Side-chain recognition between a minibinder and an NTF2 family protein

The target is a nuclear transport factor 2 (NTF2) family protein from the Terrabacteria group, and the binder is a 65-residue miniprotein. Every structure and binding effect here is computed rather than measured.

Target: MANHEHIERLVRRQARAWEINDFDLAAEDWLPDGELIAPGGRWTLPELRSEMEGFHAGYSDLKVTVANVFCSRDGTQVAIEWLWEVTRRSDGERSTTHDAIIVDLAEGQIKSWREYFDPTSSVEAPS

Starting binder: MFFSRRSGSRGEFLRYLLEAIKRVAAKFDEEDLVKIIKIFAKVLKNKEEGAFDLFAEIVKKFKKK

Structure prediction before any mutation:
Amino acid sequence: MANHEHIERLVRRQARAWEINDFDLAAEDWLPDGELIAPGGRWTLPELRSEMEGFHAGYSDLKVTVANVFCSRDGTQVAIEWLWEVTRRSDGERSTTHDAIIVDLAEGQIKSWREYFDPTSSVEAPS
Amino acid sequence: MFFSRRSGSRGEFLRYLLEAIKRVAAKFDEEDLVKIIKIFAKVLKNKEEGAFDLFAEIVKKFKKK
Repeated sequence: MANHEHIERLVRRQARAWEINDFDLAAEDWLPDGELIAPGGRWTLPELRSEMEGFHAGYSDLKVTVANVFCSRDGTQVAIEWLWEVTRRSDGERSTTHDAIIVDLAEGQIKSWREYFDPTSSVEAPS
Repeated sequence: MFFSRRSGSRGEFLRYLLEAIKRVAAKFDEEDLVKIIKIFAKVLKNKEEGAFDLFAEIVKKFKKK
């Protein structure tokens, strides 16, 4: 079972990895068969590399603020609230989205990362 | 948040939230559950009025089991 300090470091590493476009840093916390689930799809861990690259091609100046981290009693689930603040490169618009995440851990590593945000969020691309 | 190729309907998104609530109801302390369901209600911008009450009812049902 993972302890709270391990989980807080894991969450901060994920946020930092996305902020600096460092997929290998993010991947350190994931099981090889881990998946990200969000409105509109599921992605395997290898697929997240190109998703992170695509994100940084369209957006800049990402700042992730971790507002809350909750650990389940048995250490197998984490609930996260974070704020995802970005600039859209196409027009320079700055926006912030609330994102809720439920993580399932196995052996202290990410087995599933489920994101919950309103799909009509201002961060969403217009296309 | 970066996964913006959406096309999922709001009904599909609400279904995902309800499944998340059922999952967390079994694993988290009641104090944390109240905070977690408030967060889920916040992410439903524009919003399901009564989302907090719906989620709270679901939590009570699963905690009584």

The starting binder lays two helices across the target's strands. Its first helix covers target Y116 and I102, its second runs from target F70 to H98, and the loop between them meets target residues 70–78. Its N-terminal tail reaches target W18, W43 and W84. Each step alters the parent, meaning the best design so far, and substitutions always refer to binder residues.

Step 1. R6Q replaces a tail arginine that rests on target P119. After this substitution, the binder is predicted to bind as before, and the parent stays. The glutamine lies against target G40 instead, suggesting that the tail can trade one surface contact for another.

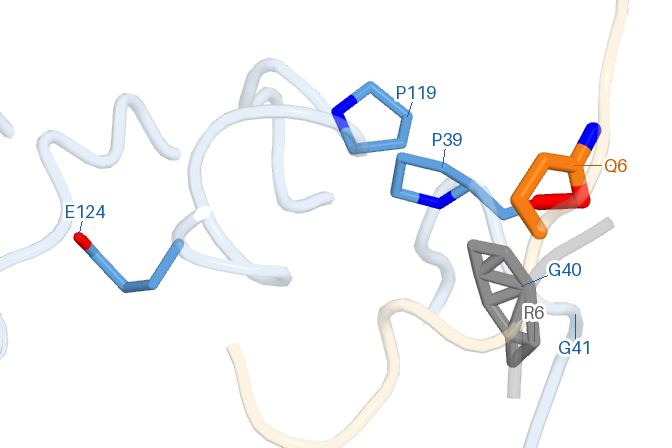
R6Q near target P39, G40 and P119, with the old side chain gray, the new one orange and target residues blue. Only one of the repeated predictions is pictured each time, with dashes for its possible hydrogen bonds; the text goes by what most predictions agree on, which may be fewer bonds.

Step 2. F28L alters the loop residue lying against target F70, C71, S72, Q77 and V78. The predicted effect on binding is strongly unfavorable, and the parent stays. No reliable complex emerges. Leucine is also hydrophobic, so this patch probably needs the breadth and flatness of an aromatic ring.

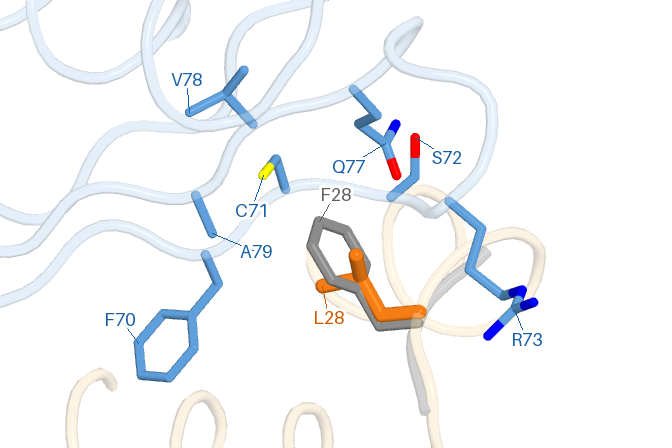
F28L beside target F70, C71, S72, Q77 and V78.

Step 3. D32K reverses a second-helix charge next to target F70. For this binder, the change is predicted to be binding-neutral and is not kept. The lysine hydrogen-bonds to the backbone of target C71, while binder V43 loses target H98. Neither charge seems preferred here.

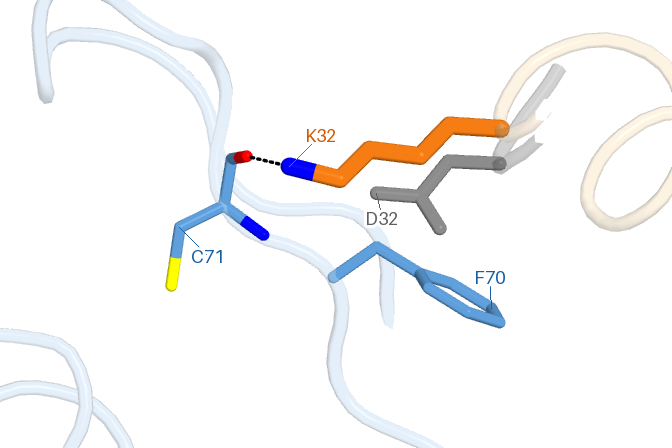
D32K beside target F70 and C71.

Step 4. R10E, V24L, K35N and I36V come together. Binder R10 has no steady contact, V24 touches target I102, K35 touches target F70, and I36 touches target F70 and A79. With these, the modelled binder appears to bind less tightly, and the parent stays. The old partners remain and L24 adds target Q77, so the contacts leave the decline largely unexplained.

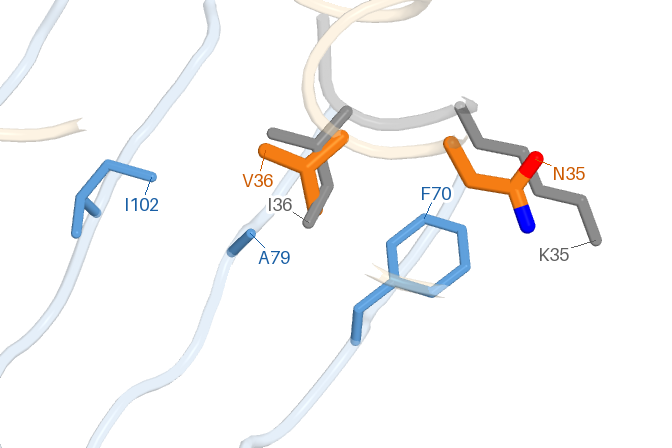
I36V and K35N near target F70, A79 and I102.

Step 5. R5Q and R10K change residues without steady contacts, and L17A shortens a first-helix side chain on target Y116. Afterward, the binder is expected to bind as before, and the parent stays. The alanine only grazes the tyrosine, suggesting that the leucine's contact is dispensable.

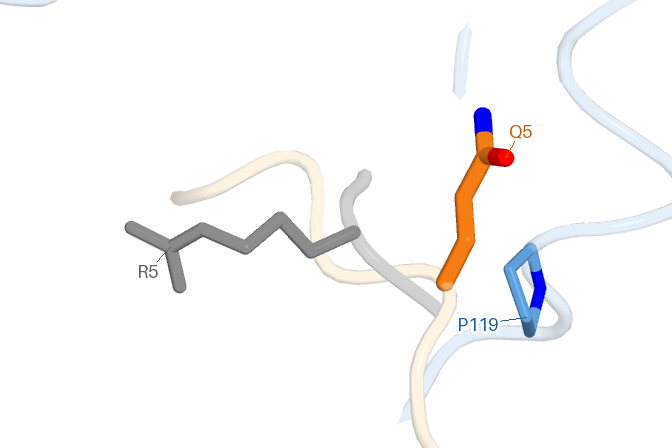
R5Q near target P119, with the old binder laid onto the new pose.

Step 6. K27T, F28T and K42N are combined. Binder K27 pairs with target D74 and hydrogen-bonds to T76, F28 covers the target F70–Q77 patch, and K42 pairs with target E81. The computed effect is strongly unfavorable, and the parent stays. No credible pose is found. Losing the ring may suffice, as in step 2, but the salt bridges go too.

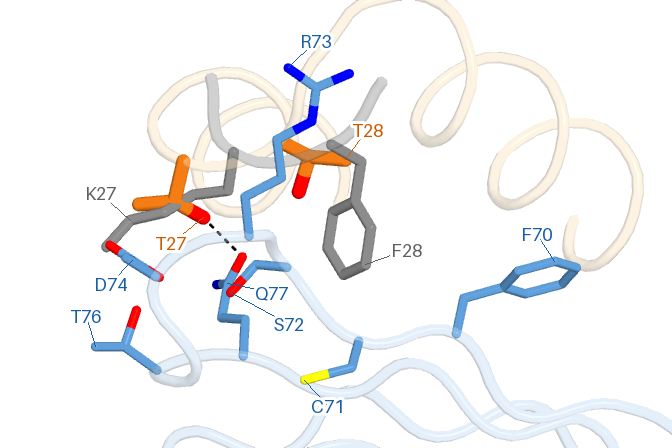
F28T and K27T near target F70, S72, D74, T76 and Q77.

Step 7. R5E, R6P, R10A and K27Q remove positive charges. Of these residues, R6 touches target P119, and K27 engages target D74, T76 and Q77. For this binder, the set is predicted to hinder binding and is dropped. The proline keeps target P119, but the glutamine keeps only target Q77. The lost salt bridge and hydrogen bond are plausible causes, though not isolated.

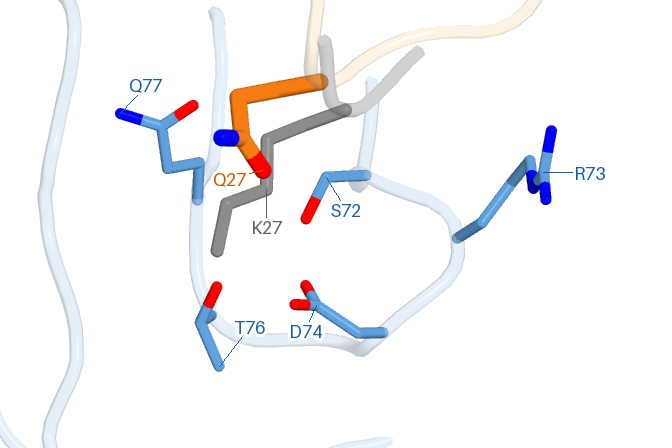
K27Q near target D74, T76 and Q77.

Step 8. V43Q changes a second-helix valine that touches target H98. With it, the modelled binder appears to bind more tightly, and this design becomes the parent. The glutamine settles against target A100 and Y116, and binder M1 gains target D99. The longer side chain probably fills space that valine cannot reach.

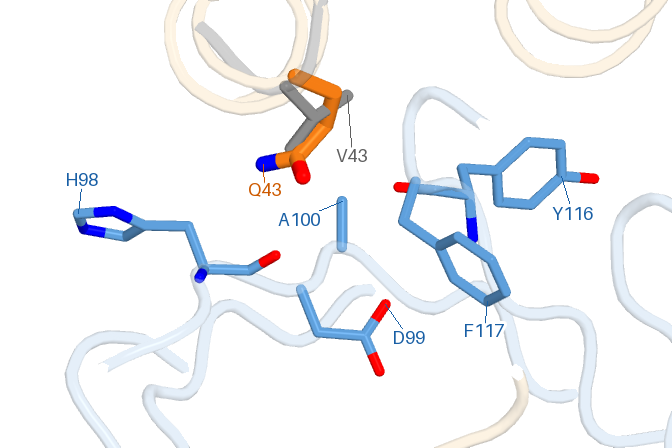
V43Q among target H98, A100, Y116 and F117.

Step 9. K27H alone replaces the lysine engaging target D74, T76 and Q77. After it, the binder is predicted to bind more loosely, and the parent stays. The histidine touches target Q77 and makes a backbone hydrogen bond with target R73, but loses D74 and T76. Shorter and mostly uncharged, it seems poorly suited to reaching the carboxylate.

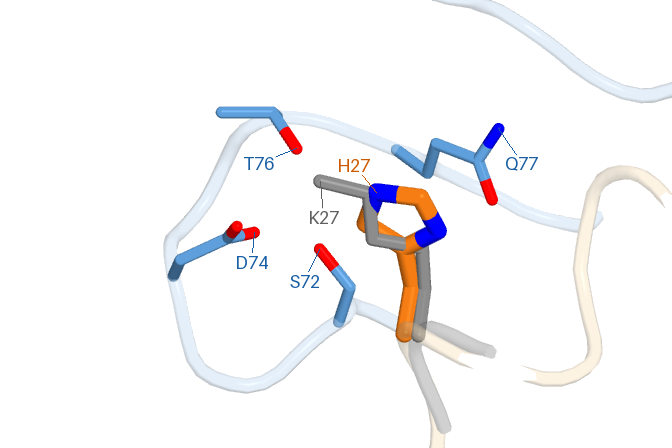
K27H near target D74, T76 and Q77.

Step 10. F2P, F3L and F28Y change phenylalanines. In this parent, F2 lies on target L36, W43, L48 and E51, F3 grazes target F117, and F28 covers the target F70–Q77 patch. The predicted effect is favorable, and all are carried forward. The tail rearranges, placing P2 on target W84, T97 and F117, and L3 on target W43 and E51. The tyrosine retains most of the ring's contacts and adds hydrogen bonds to target Q77 and the backbones of R73 and A79. Either region could supply the gain.

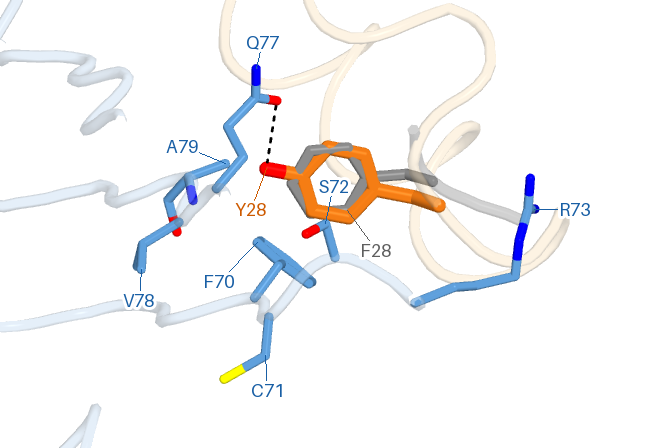
F28Y beside target F70, R73, Q77 and A79.

Step 11. S7K, G8L, R23I and D29P come together. Binder S7 has no steady partner, G8 grazes target P119 and T120, R23 meets target Q77 and R114, and D29 touches target R73. For this binder, the set is predicted to help binding and gives the new parent. L8 rests on target P39 and G40, P29 keeps target R73, and I23 makes only light contact. Added packing and relief of the repulsion between arginines may both contribute.

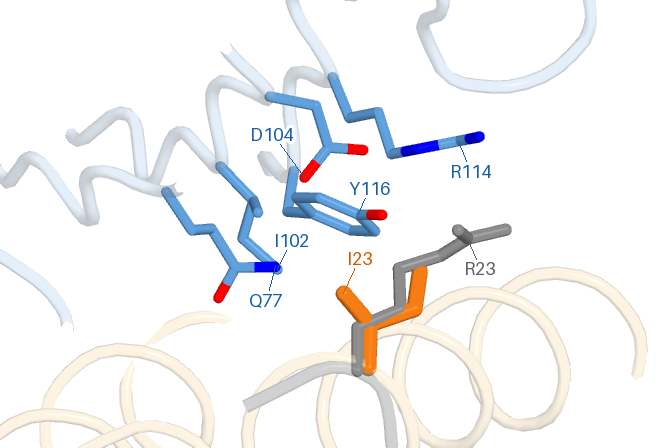
R23I near target Q77, I102, R114 and Y116.

Step 12. P29W enlarges the loop residue touching target R73. With it, the modelled binder appears to bind just as tightly, and the parent stays. The tryptophan finds no further partner, and binder Y28 loses its backbone hydrogen bond to target R73. Extra bulk seems to offer little here.

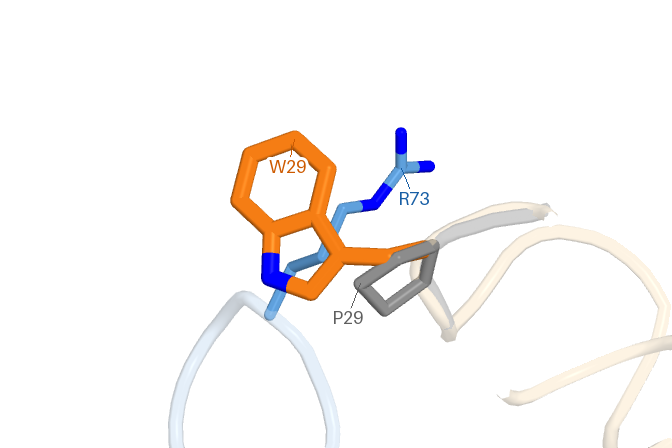
P29W beside target R73.

Step 13. A26K alters a loop alanine that just brushes target R73. Afterward, the binder is expected to bind as before, and the parent stays. The lysine is equally peripheral, presumably leaving its charge in solvent.

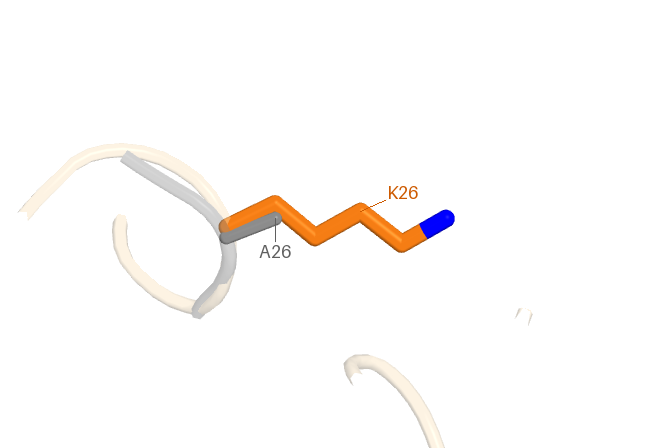
A26K, with no target residue near enough to be drawn.

Step 14. S4Y, F13L, E30V and I39R are combined. Binder S4 hydrogen-bonds to the backbone of target P39, F13 touches target P39 and F117–P119, E30 has no steady partner, and I39 meets target F70, E81 and A100. The computed effect is strongly unfavorable, and the parent stays. No dependable pose results. Crowding at position 4 or a buried charge at 39 could be responsible.

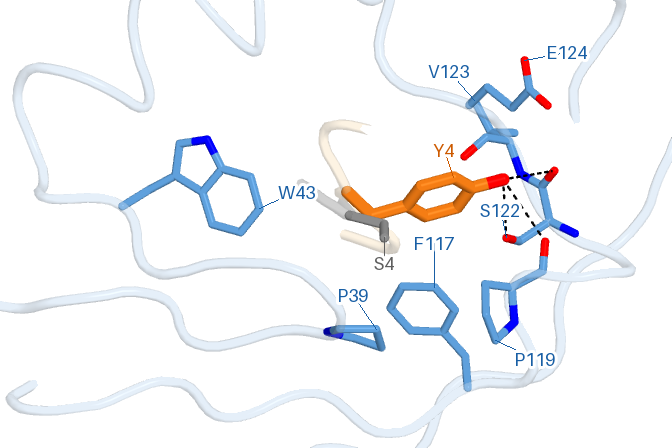
S4Y near target P39, W43, F117 and P119.

Step 15. S4A removes the hydroxyl next to target P39, F40L replaces a ring on target A100, I102 and Y116, and L54E changes a third-helix residue without steady contacts. For this binder, the set is predicted to hinder binding and is dropped. L40 reaches only target Y116, A4 loses the hydrogen bond, and binder K27 loses its salt bridge. An underfilled hydrophobic patch is one reasonable explanation.

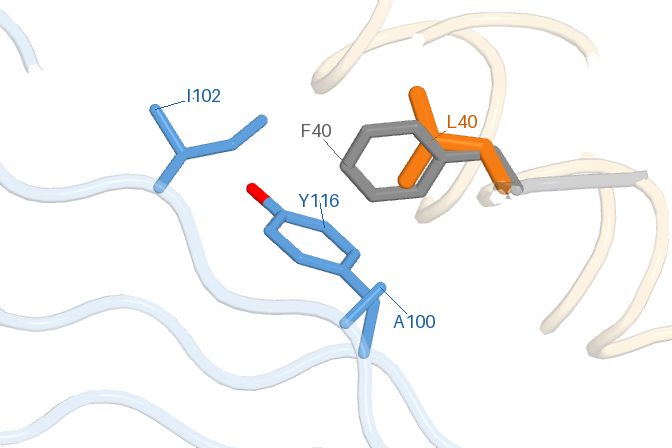
F40L beside target A100, I102 and Y116.

Step 16. M1G, F13N, K27R and N46G come together. Binder M1 touches target W18, F55, W84 and E115, F13 touches target P39 and F117–P119, K27 pairs with target D74, and N46 has no steady partner. With these, the modelled binder appears to bind more tightly and becomes the parent. R27 keeps the salt bridge and restores a hydrogen bond to target T76. G1 retains only the backbone bond to target E115, and N13 only target P119, while binder R5 gains target P39 and G40. Better polar pairing and a resettled tail may outweigh the lost packing.

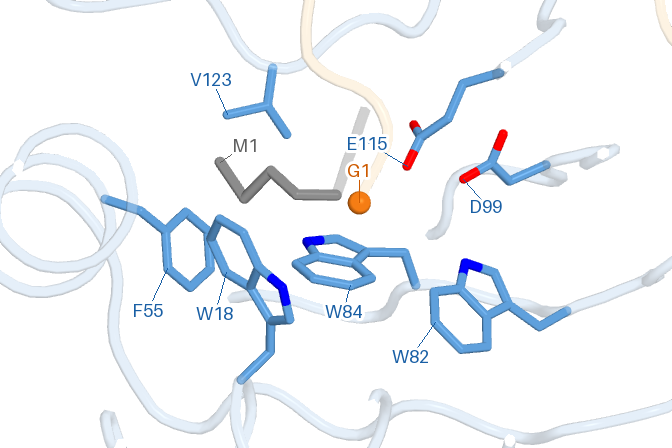
M1G near target W18, F55, W84 and E115.

Step 17. S4E, A20F, R27Q and Q43S are combined. Binder S4 touches target P39 and F117, A20 touches target Y116, R27 engages target R73, D74, T76 and Q77, and Q43 meets target H98, A100 and Y116–D118. Afterward, the binder is predicted to bind far more loosely, and the parent stays. F20 adds target I102, but E4 has no steady contact, Q27 keeps only its backbone bond, and S43 keeps hydrogen bonds without the packing. The shortened side chains at 27 and 43 probably matter, consistent with steps 8 and 9.

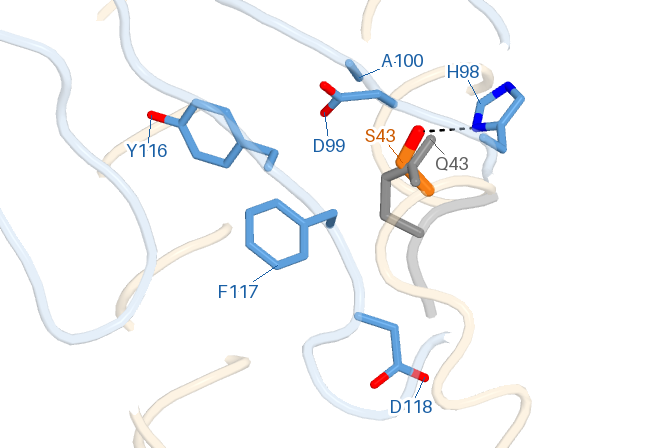
Q43S among target H98, A100, Y116, F117 and D118.

Step 18. V24A shortens the residue on target I102, R27N replaces the partner of target D74 and T76, and P29I alters a residue grazing target R73. The predicted effect is strongly unfavorable, and the parent stays. The complex cannot be placed reliably. Position 27 again loses length and charge, though the other substitutions may share the blame.

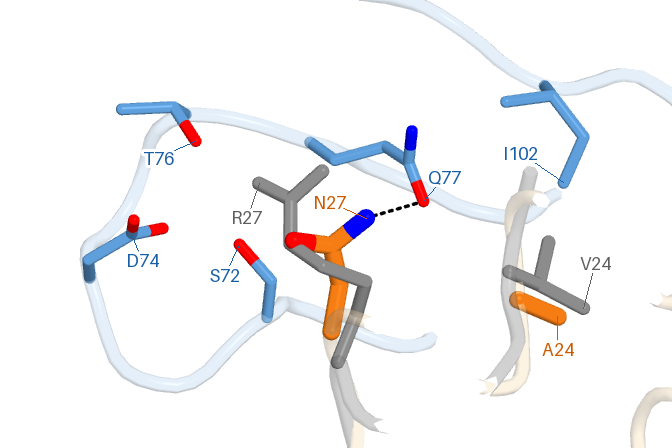
R27N and V24A near target D74, T76, Q77 and I102.

Step 19. Y28F removes the hydroxyl near target Q77, P29L changes the residue grazing target R73, K42Q neutralizes the partner of target E81, and K45L replaces a lysine on target D118. For this binder, the set is predicted to hinder binding severely and is dropped. No trustworthy pose remains. Earlier parents tolerate F28, so suspicion falls more on the lysines lost beside target acids, without proof.

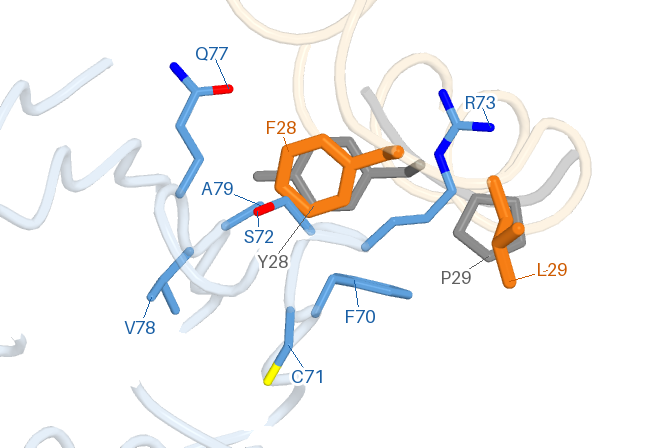
Y28F and P29L near target F70, R73 and Q77.

The best design overall comes from step 16, includes the substitutions of steps 8, 10 and 11, and is predicted to bind far better than the start.

Final binder: GPLSRRKLSRGENLRYLLEAIKIVAARYPEEDLVKIIKIFAKQLKGKEEGAFDLFAEIVKKFKKK

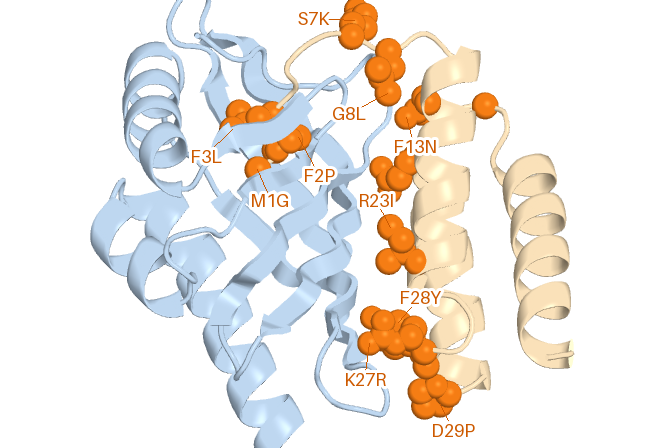
The final complex, with the target pale blue, the binder pale orange and side chains that differ from the start as orange spheres.

The predictions favor an aromatic ring at binder position 28 against target F70–Q77, a long cation at 27 for target D74 and T76, and glutamine at 43 reaching target A100 and Y116. These positions have support from single substitutions. With less certainty, they favor hydrophobic V24, I36, I39 and F40 over the target's strands, lysines at 42 and 45 beside target E81 and D118, and a small residue at 4. Binder positions 6, 17, 26, 29 and 32 tolerate the changes that left predicted binding level, and the tail can do without its large hydrophobic residues. The predictions argue against removing the ring at 28, shortening or neutralizing 27, shrinking 40 or 43, and possibly placing a positive charge beside target R114.